Student: How does a nanobody cover greasy side chains without stranding the acidic ones beside them? That is the problem at this mostly helical site on coenzyme PQQ synthesis protein D (PqqD) from Synechococcales.

The target is: MSFQRLMTSSTKRFKQHHHAVCTELDGEVALFQSKTCDYLVLNETGSAIWKVLKAQPTLPEICKHLQDEYEVAPDECKLSVEAWLEAALEKNVIVVVDD

The starting nanobody, numbered sequentially, is: EVQLQASGGGLVQAGGSLRLSCAASGRISSNFIMAWFRQAPGKEREFVTAILLSSGSTSYTDSVKGRFTISRDNAKNTVYLEMNSLKPEDTAVYYCATLDPLRSIGFSRRRRADYWGQGTQVTVSS

Predicted starting complex, target first:
């Protein structure tokens, strides 16, 4: 049960999936996963996470970036980013950067 | 369609305890967040606590940390809010809600939830 949580909250790094085609309109990111045909529109916060993924960050690094941009408590940020990463992995729009 | 049923509110003296329940009917994805919000008279609805259904990770607003505990029973599609050491300032209508992390998670001032339950009144007398 906690194995997935450890993988998303640990030293693992995340990056955008190369088949996730994105476009941006008015600060919001829309993603189309070309292999699964899933389509989603991210809100402002999700769009901010998406953009940070270009740096292949860990979960704590994503949280630090967001806390620098938003007034959000550390545990709220961690829960939100964790939930976002798990959902994004399930939709195959991001991947874990691992050897 | 998801329907949320919040229950367990009531009148209690300061220092007392209550346990709220939020039962969901219908489909809720395991990667959703369930949250409690509250609204005191004349004030905006405010975030209280949340739990990520998949992992059990939790968050709490500062004013309730150490006093409130959110928990889940995924088999029953139910979350609980155990409220201890209640204070008069905890008096509010308490609402439960579900949040889709890809669409609903935001740190913005606008509140976005996919589904809201009916509220349950908690009154804490001094």
């Amino acid at each position: 049960m906690s194995f997935q949580r450890l993988m998303t909250s640990s030293t693992k790094r995340f990056k955008q999936h190369h088949h996730a085609v994105c476009t941006e309109l008015d600060g919001e990111v829309a993603l189309f996963q070309s292999k699964t045909c899933d389509y989603l529109v991210l809100n402002e916060t999700g769009s901010a996470i998406w953009k940070v993924l270009k740096a292949q960050p860990t979960l704590p690094e994503i949280c630090k970036h967001l806390q620098d941009e938003y007034e959000v408590a550390p545990d709220e940020c961690k829960l939100s980013v964790e939930a976002w990463l798990e959902a994004a992995l399930e939709k195959n729009v991001i991947v874990v950067v691992d050897d | 369609e998801v329907q949320l049923q919040a229950s367990g509110g009531g009148l209690v003296q300061a220092g007392g305890s209550l346990r709220l329940s939020c039962a969901a009917s219908g489909r809720i994805s395991s990667n959703f967040i369930m949250a409690w919000f509250r609204q005191a008279p004349g004030k905006e609805r405010e975030f209280v606590t949340a739990i990520l259904l998949s992992s059990g990770s939790t968050s709490y607003t500062d004013s309730v940390k150490g006093r409130f505990t959110i928990s889940r029973d995924n088999a029953k599609n139910t979350v609980y809010l155990e409220m201890n050491s209640l204070k008069p300032e905890d008096t509010a209508v308490y609402y439960c809600a579900t949040l889709d992390p890809l669409r609903s998670i935001g740190f913005s001032r606008r509140r976005r939830a996919d589904y809201w339950g009916q509220g349950t009144q908690v009154t804490v007398s001094s």

Tutor: Its CDR3 loop covers hydrophobic patches, while CDR2 and nearby framework meet carboxylates. Every structure and binding verdict here comes from computation, with no measurement behind it.

Student: The first step mutates the binder with S57Y and P101F. What happens?

Tutor: Predicted affinity falls sharply. Originally, S57 in CDR2 hydrogen-bonds to target E82, and P101 in CDR3 rests on target A83 and A87. Two rings may crowd these spots, but the variant has no reliable pose to check.

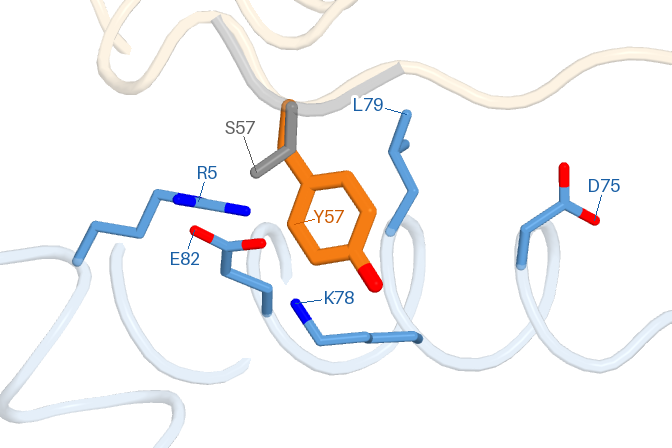
S57Y overlaid on the earlier pose near target K78, L79 and E82, with the old side chain gray, the new orange and target residues blue. Dashes in these pictures mark polar contacts in a single prediction; some don't hold up in repeat predictions, and the text doesn't count them.

Student: What about L102I with F107T, both in CDR3?

Tutor: The pair is predicted to bind much worse. L102 sits among target L40, W84, A87 and A88, while F107 covers a second patch around target L66, Y70 and V72. Threonine offers far less nonpolar surface, though no trustworthy pose emerges to confirm that explanation.

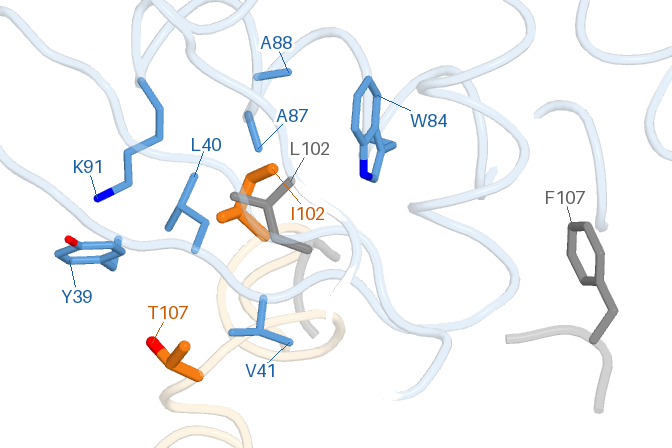
L102I and F107T, with target L40, W84 and A87.

Student: And L102R with F107V?

Tutor: Predicted affinity drops steeply, and the placement is uncertain. Plausibly, charge suits the patch around target W84 poorly, and valine is too short to replace the ring against target Y70.

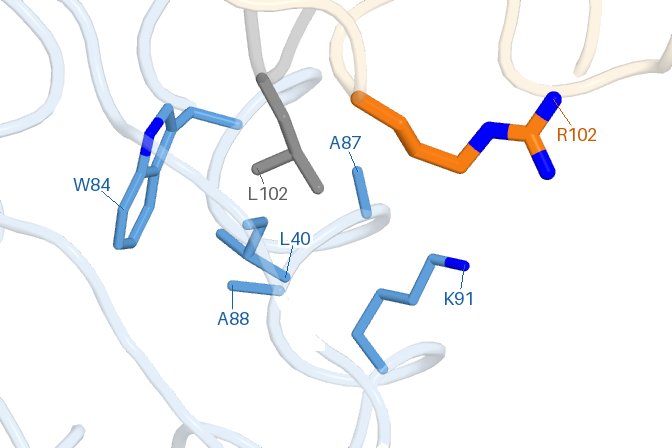
L102R overlaid on the earlier pose near target L40, W84 and A88.

Student: Suppose L102I comes with I33H in CDR1.

Tutor: There is a large decrease in predicted affinity. I33 lies on target L79 and A83, nonpolar partners for a polar histidine, and isoleucine branches closer to the backbone than leucine. Without a dependable pose, either could be responsible.

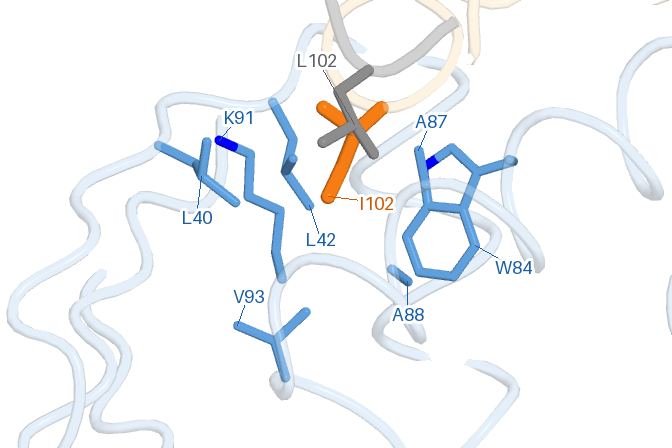
L102I beside target L40, L42 and W84.

Student: Next come L102F and G106F.

Tutor: Predicted affinity rises, making this the current lead. F102 keeps leucine's partners and adds target L42 and K91. Where G106 only grazed target T45, F106 spreads over T45, L66, Y70, V72 and their neighbors, while binder F107 shifts to target E76 and L79. Fuller hydrophobic coverage probably helps, though the credit can't be divided.

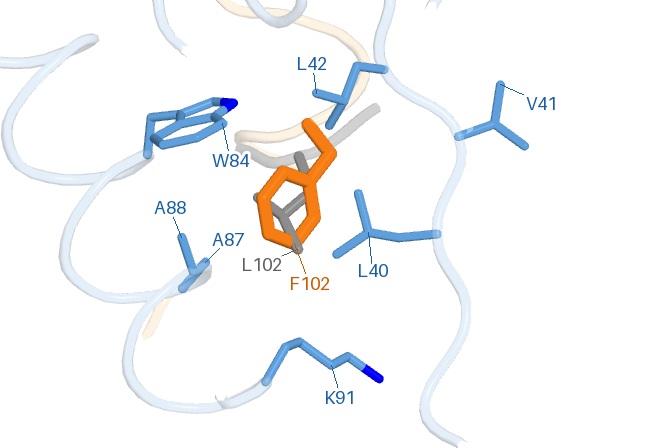
L102F among target L40, L42, W84 and K91.

Student: How do S54Y and T58L in CDR2 fare?

Tutor: That variant is predicted to bind worse. Position 54 trades a hydrogen bond to target E86 for packing against target F3, L6 and E86, while 58 stays marginal. The polar bond may be worth more than the added surface.

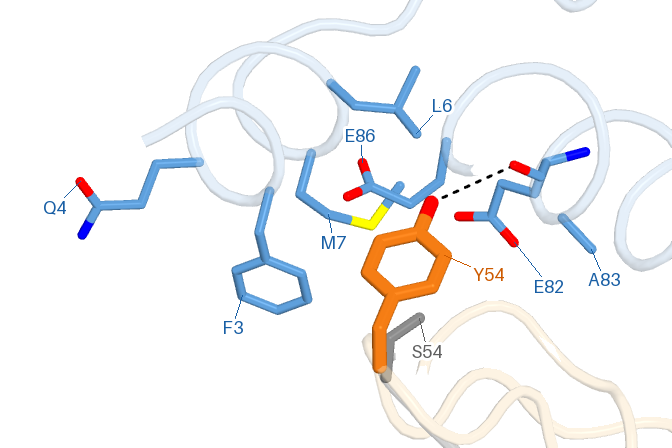
S54Y near target F3, L6 and E86.

Student: And L52R with I105W?

Tutor: Predicted affinity decreases greatly. In the current lead, L52 touches target L79, E82 and A83, and I105 nestles against target T45, I49 and S80. Arginine might seem suited to E82, but both replacements are bulkier, and no credible pose shows how they would fit.

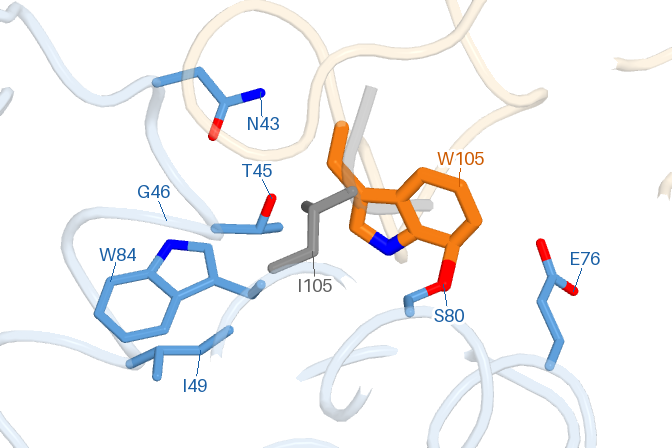
I105W near target T45, I49 and S80.

Student: What do F106Q and F107Y do?

Tutor: They bring a steep fall in predicted affinity. Q106 withdraws from the patch around target L66, Y70 and V72, and Y107 moves over from target E76 and L79 to fill it. The loop apparently covers less with one ring than with both.

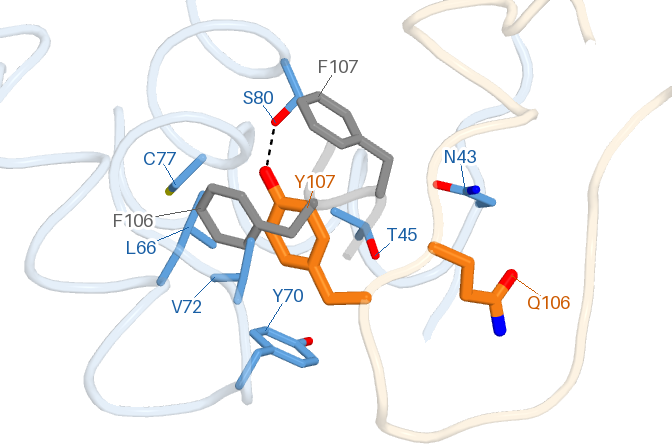
F106Q and F107Y near target T45, L66 and Y70, with the old binder overlaid on the new pose.

Student: What if the ring moves along, with F102G and R103F?

Tutor: Predicted affinity decreases. G102 merely brushes target L40 and W84, where phenylalanine was well seated. F103 keeps the backbone hydrogen bond to target N43 and touches target V41, which seems too little compensation.

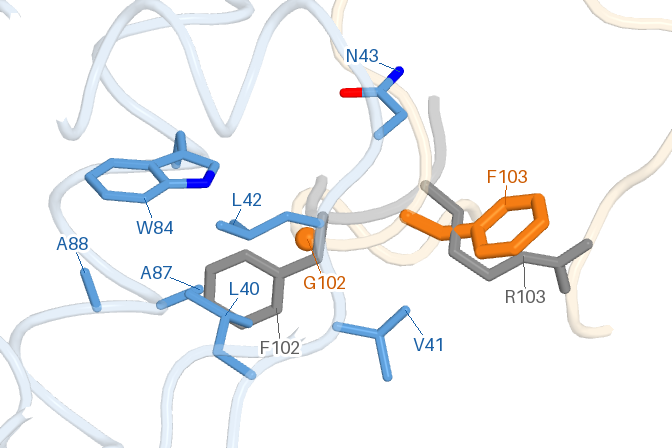
F102G and R103F near target V41, N43 and W84.

Student: How about S57N and F107L?

Tutor: This design is predicted to bind worse. N57 still hydrogen-bonds to target E82, and L107 keeps the backbone bond to target E76, but both positions lose their packing on target L79. Uncovering that leucine may be the cost.

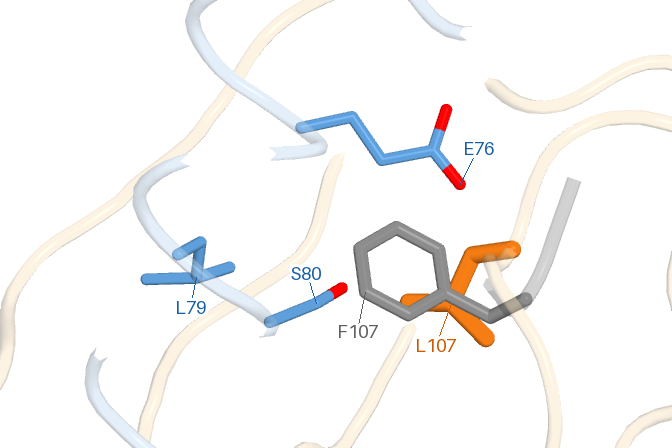
F107L beside target E76, L79 and S80.

Student: And F106D with R109F?

Tutor: Predicted affinity falls. Aspartate abandons the patch around target L66 and Y70, understandably, since burying a carboxylate is expensive. R109 only skimmed target Y70, and F109 finds no lasting partner.

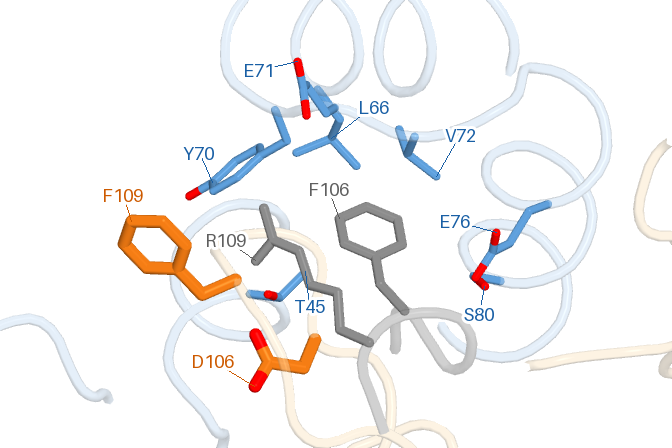
F106D and R109F near target L66, Y70 and V72.

Student: Now F107L is paired with R103G.

Tutor: Predicted affinity increases greatly, and this becomes the current lead. L107 holds both target E76 and L79 here. Position 103 gives up its backbone bond to target N43, but binder F102 forms one, and binder S57 bonds to target K78. F106 loses some packing. Glycine may let the loop settle differently, though neither mutation appears alone.

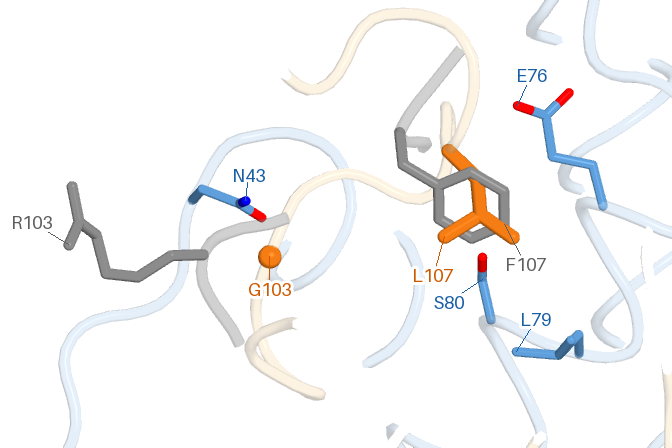
R103G and F107L near target N43, E76 and L79.

Student: From there, what about G103A and S108F?

Tutor: The result is predicted to bind far worse. S108 hydrogen-bonds to target E76 through both backbone and side chain, whereas F108 only packs on target E76 and L79. A103, like glycine, hardly meets the target. I suspect the lost bonds, although alanine could also restrict the loop.

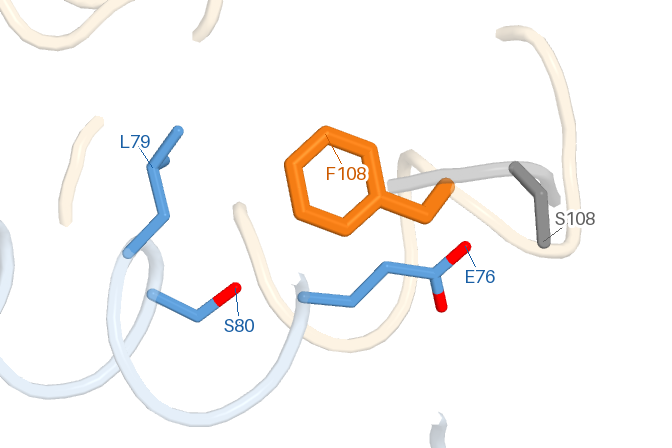
S108F beside target E76, L79 and S80.

Student: And F106A with L107V?

Tutor: Predicted affinity falls a long way. F106 lay on target Y70 and V72, and L107 on target E76 and L79; neither replacement holds any stable contact. The shorter side chains probably cannot reach, and binder F102 also loses its bond to target N43.

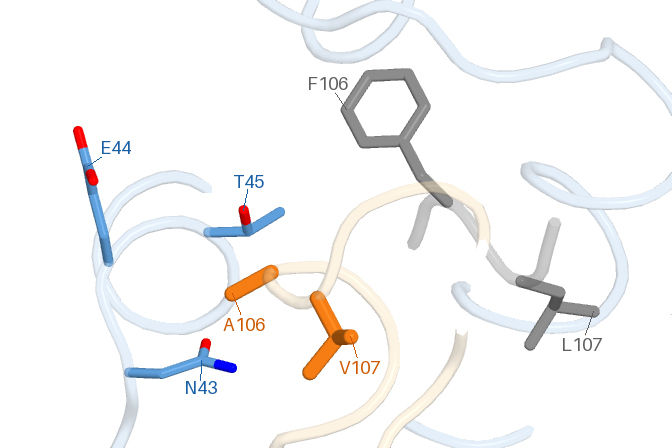
F106A and L107V with target N43, E44 and T45, the old binder overlaid on the new pose.

Student: What comes of N31G in CDR1 plus P101F?

Tutor: A decrease in predicted affinity. Position 31 swaps its hydrogen bond to target E90 for a backbone bond to target E86, while binder S30 picks up E90. F101 keeps target A87 but loses A83, so compact proline may fit these alanines better.

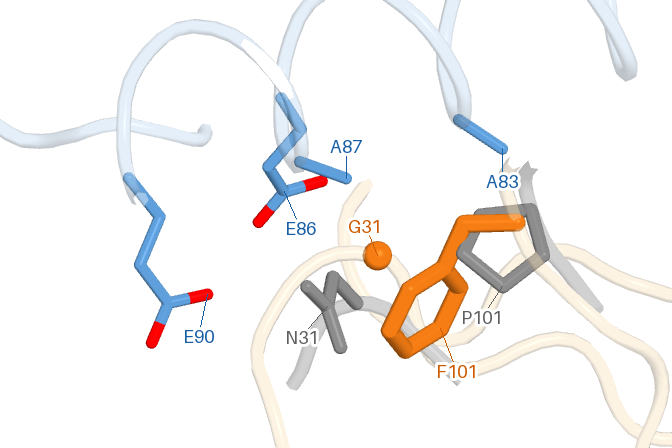
N31G and P101F near target A83, E86, A87 and E90.

Student: And two tyrosines, N31Y and L107Y?

Tutor: Predicted affinity drops sharply. Y31 packs on target E86, A87 and E90 but forfeits the hydrogen bond to E90. Y107 keeps leucine's contacts, yet binder I105 leaves target L66 and V72. Other packing is gained, so the contacts don't fully explain such a large loss.

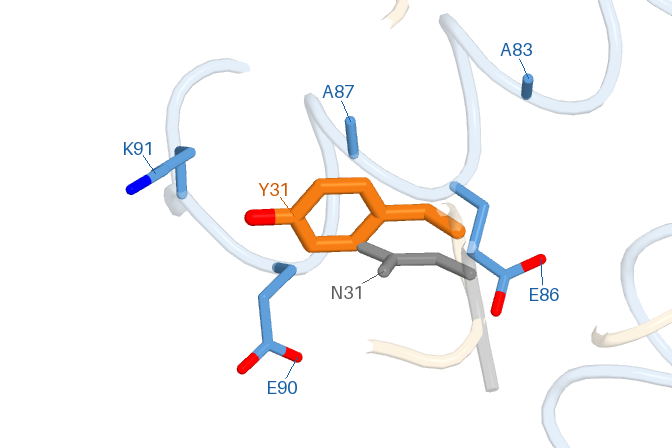
N31Y beside target E86, A87 and E90.

Student: What about L52H and S59A in CDR2?

Tutor: This pair is predicted to bind better and is carried forward as the current lead. H52 retains leucine's packing and adds hydrogen bonds to target E82 and E86. A59 loses serine's bond to target D75 but packs on D75 and E76, while binder Y60 bonds to D75 through its backbone. Histidine plausibly suits this mixed surface, though its contribution isn't isolated.

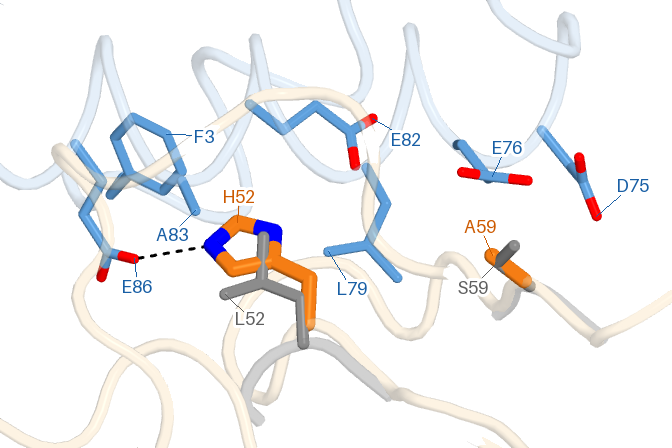
L52H and S59A near target D75, E76, E82 and E86.

Student: And S54R with P101S?

Tutor: Predicted affinity decreases steeply, leaving no convincing pose. S54 hydrogen-bonds to target Q4 and E86, and P101 covers target A83 and A87. Arginine may be too long despite its complementary charge, or serine may loosen the loop.

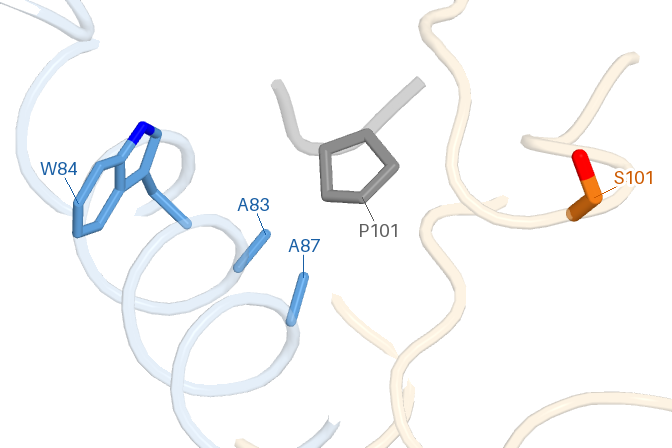
P101S overlaid on the earlier pose near target A83, W84 and A87.

Student: What if F102L and G103R restore those starting residues?

Tutor: The design is predicted to bind much worse. L102 keeps target W84 and A87 but loses L40, A88, K91 and the backbone bond to N43. Position 103 bonds to target N43 with either residue, suggesting arginine adds nothing there. Binder H52 also loses its bond to target E82.

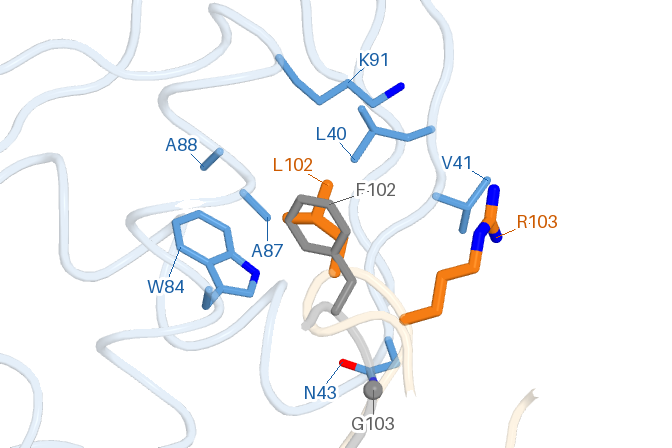
F102L and G103R near target L40, N43 and W84.

Student: So which design is best overall?

Tutor: The one carrying L52H, S59A, L102F, R103G, G106F and F107L. Its modelled interface is confident, and its predicted affinity is far above the starting design's.

Its sequence is: EVQLQASGGGLVQAGGSLRLSCAASGRISSNFIMAWFRQAPGKEREFVTAIHLSSGSTAYTDSVKGRFTISRDNAKNTVYLEMNSLKPEDTAVYYCATLDPFGSIFLSRRRRADYWGQGTQVTVSS

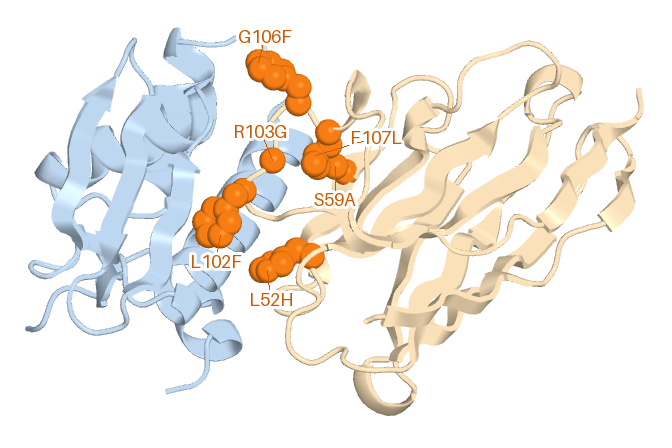
The final complex, with the target pale blue, the binder pale orange and mutated side chains as orange spheres.

Student: What does this target want from a binder?

Tutor: The predictions favor hydrophobic coverage from CDR3: phenylalanine at 102 against target L40 and W84, I105 and F106 over the patch spanning target L66, Y70 and V72, and leucine at 107 on target L79. Compact P101 and flexible G103 accompany them, with I33 against target L79 and A83.

For the acids, they favor modest polar side chains: H52, S54, S55 and S57 toward target E82 and E86, and S108 toward target E76. Binder A59, Y60 and K65 meet target D75, the lysine through a salt bridge.

Since mutations come in pairs, individual effects remain inferences. Still, the predictions argue against shrinking or charging 102 and 106, shortening 107 to valine or threonine, replacing P101, and putting bulky residues in place of the hydrogen-bonding serines.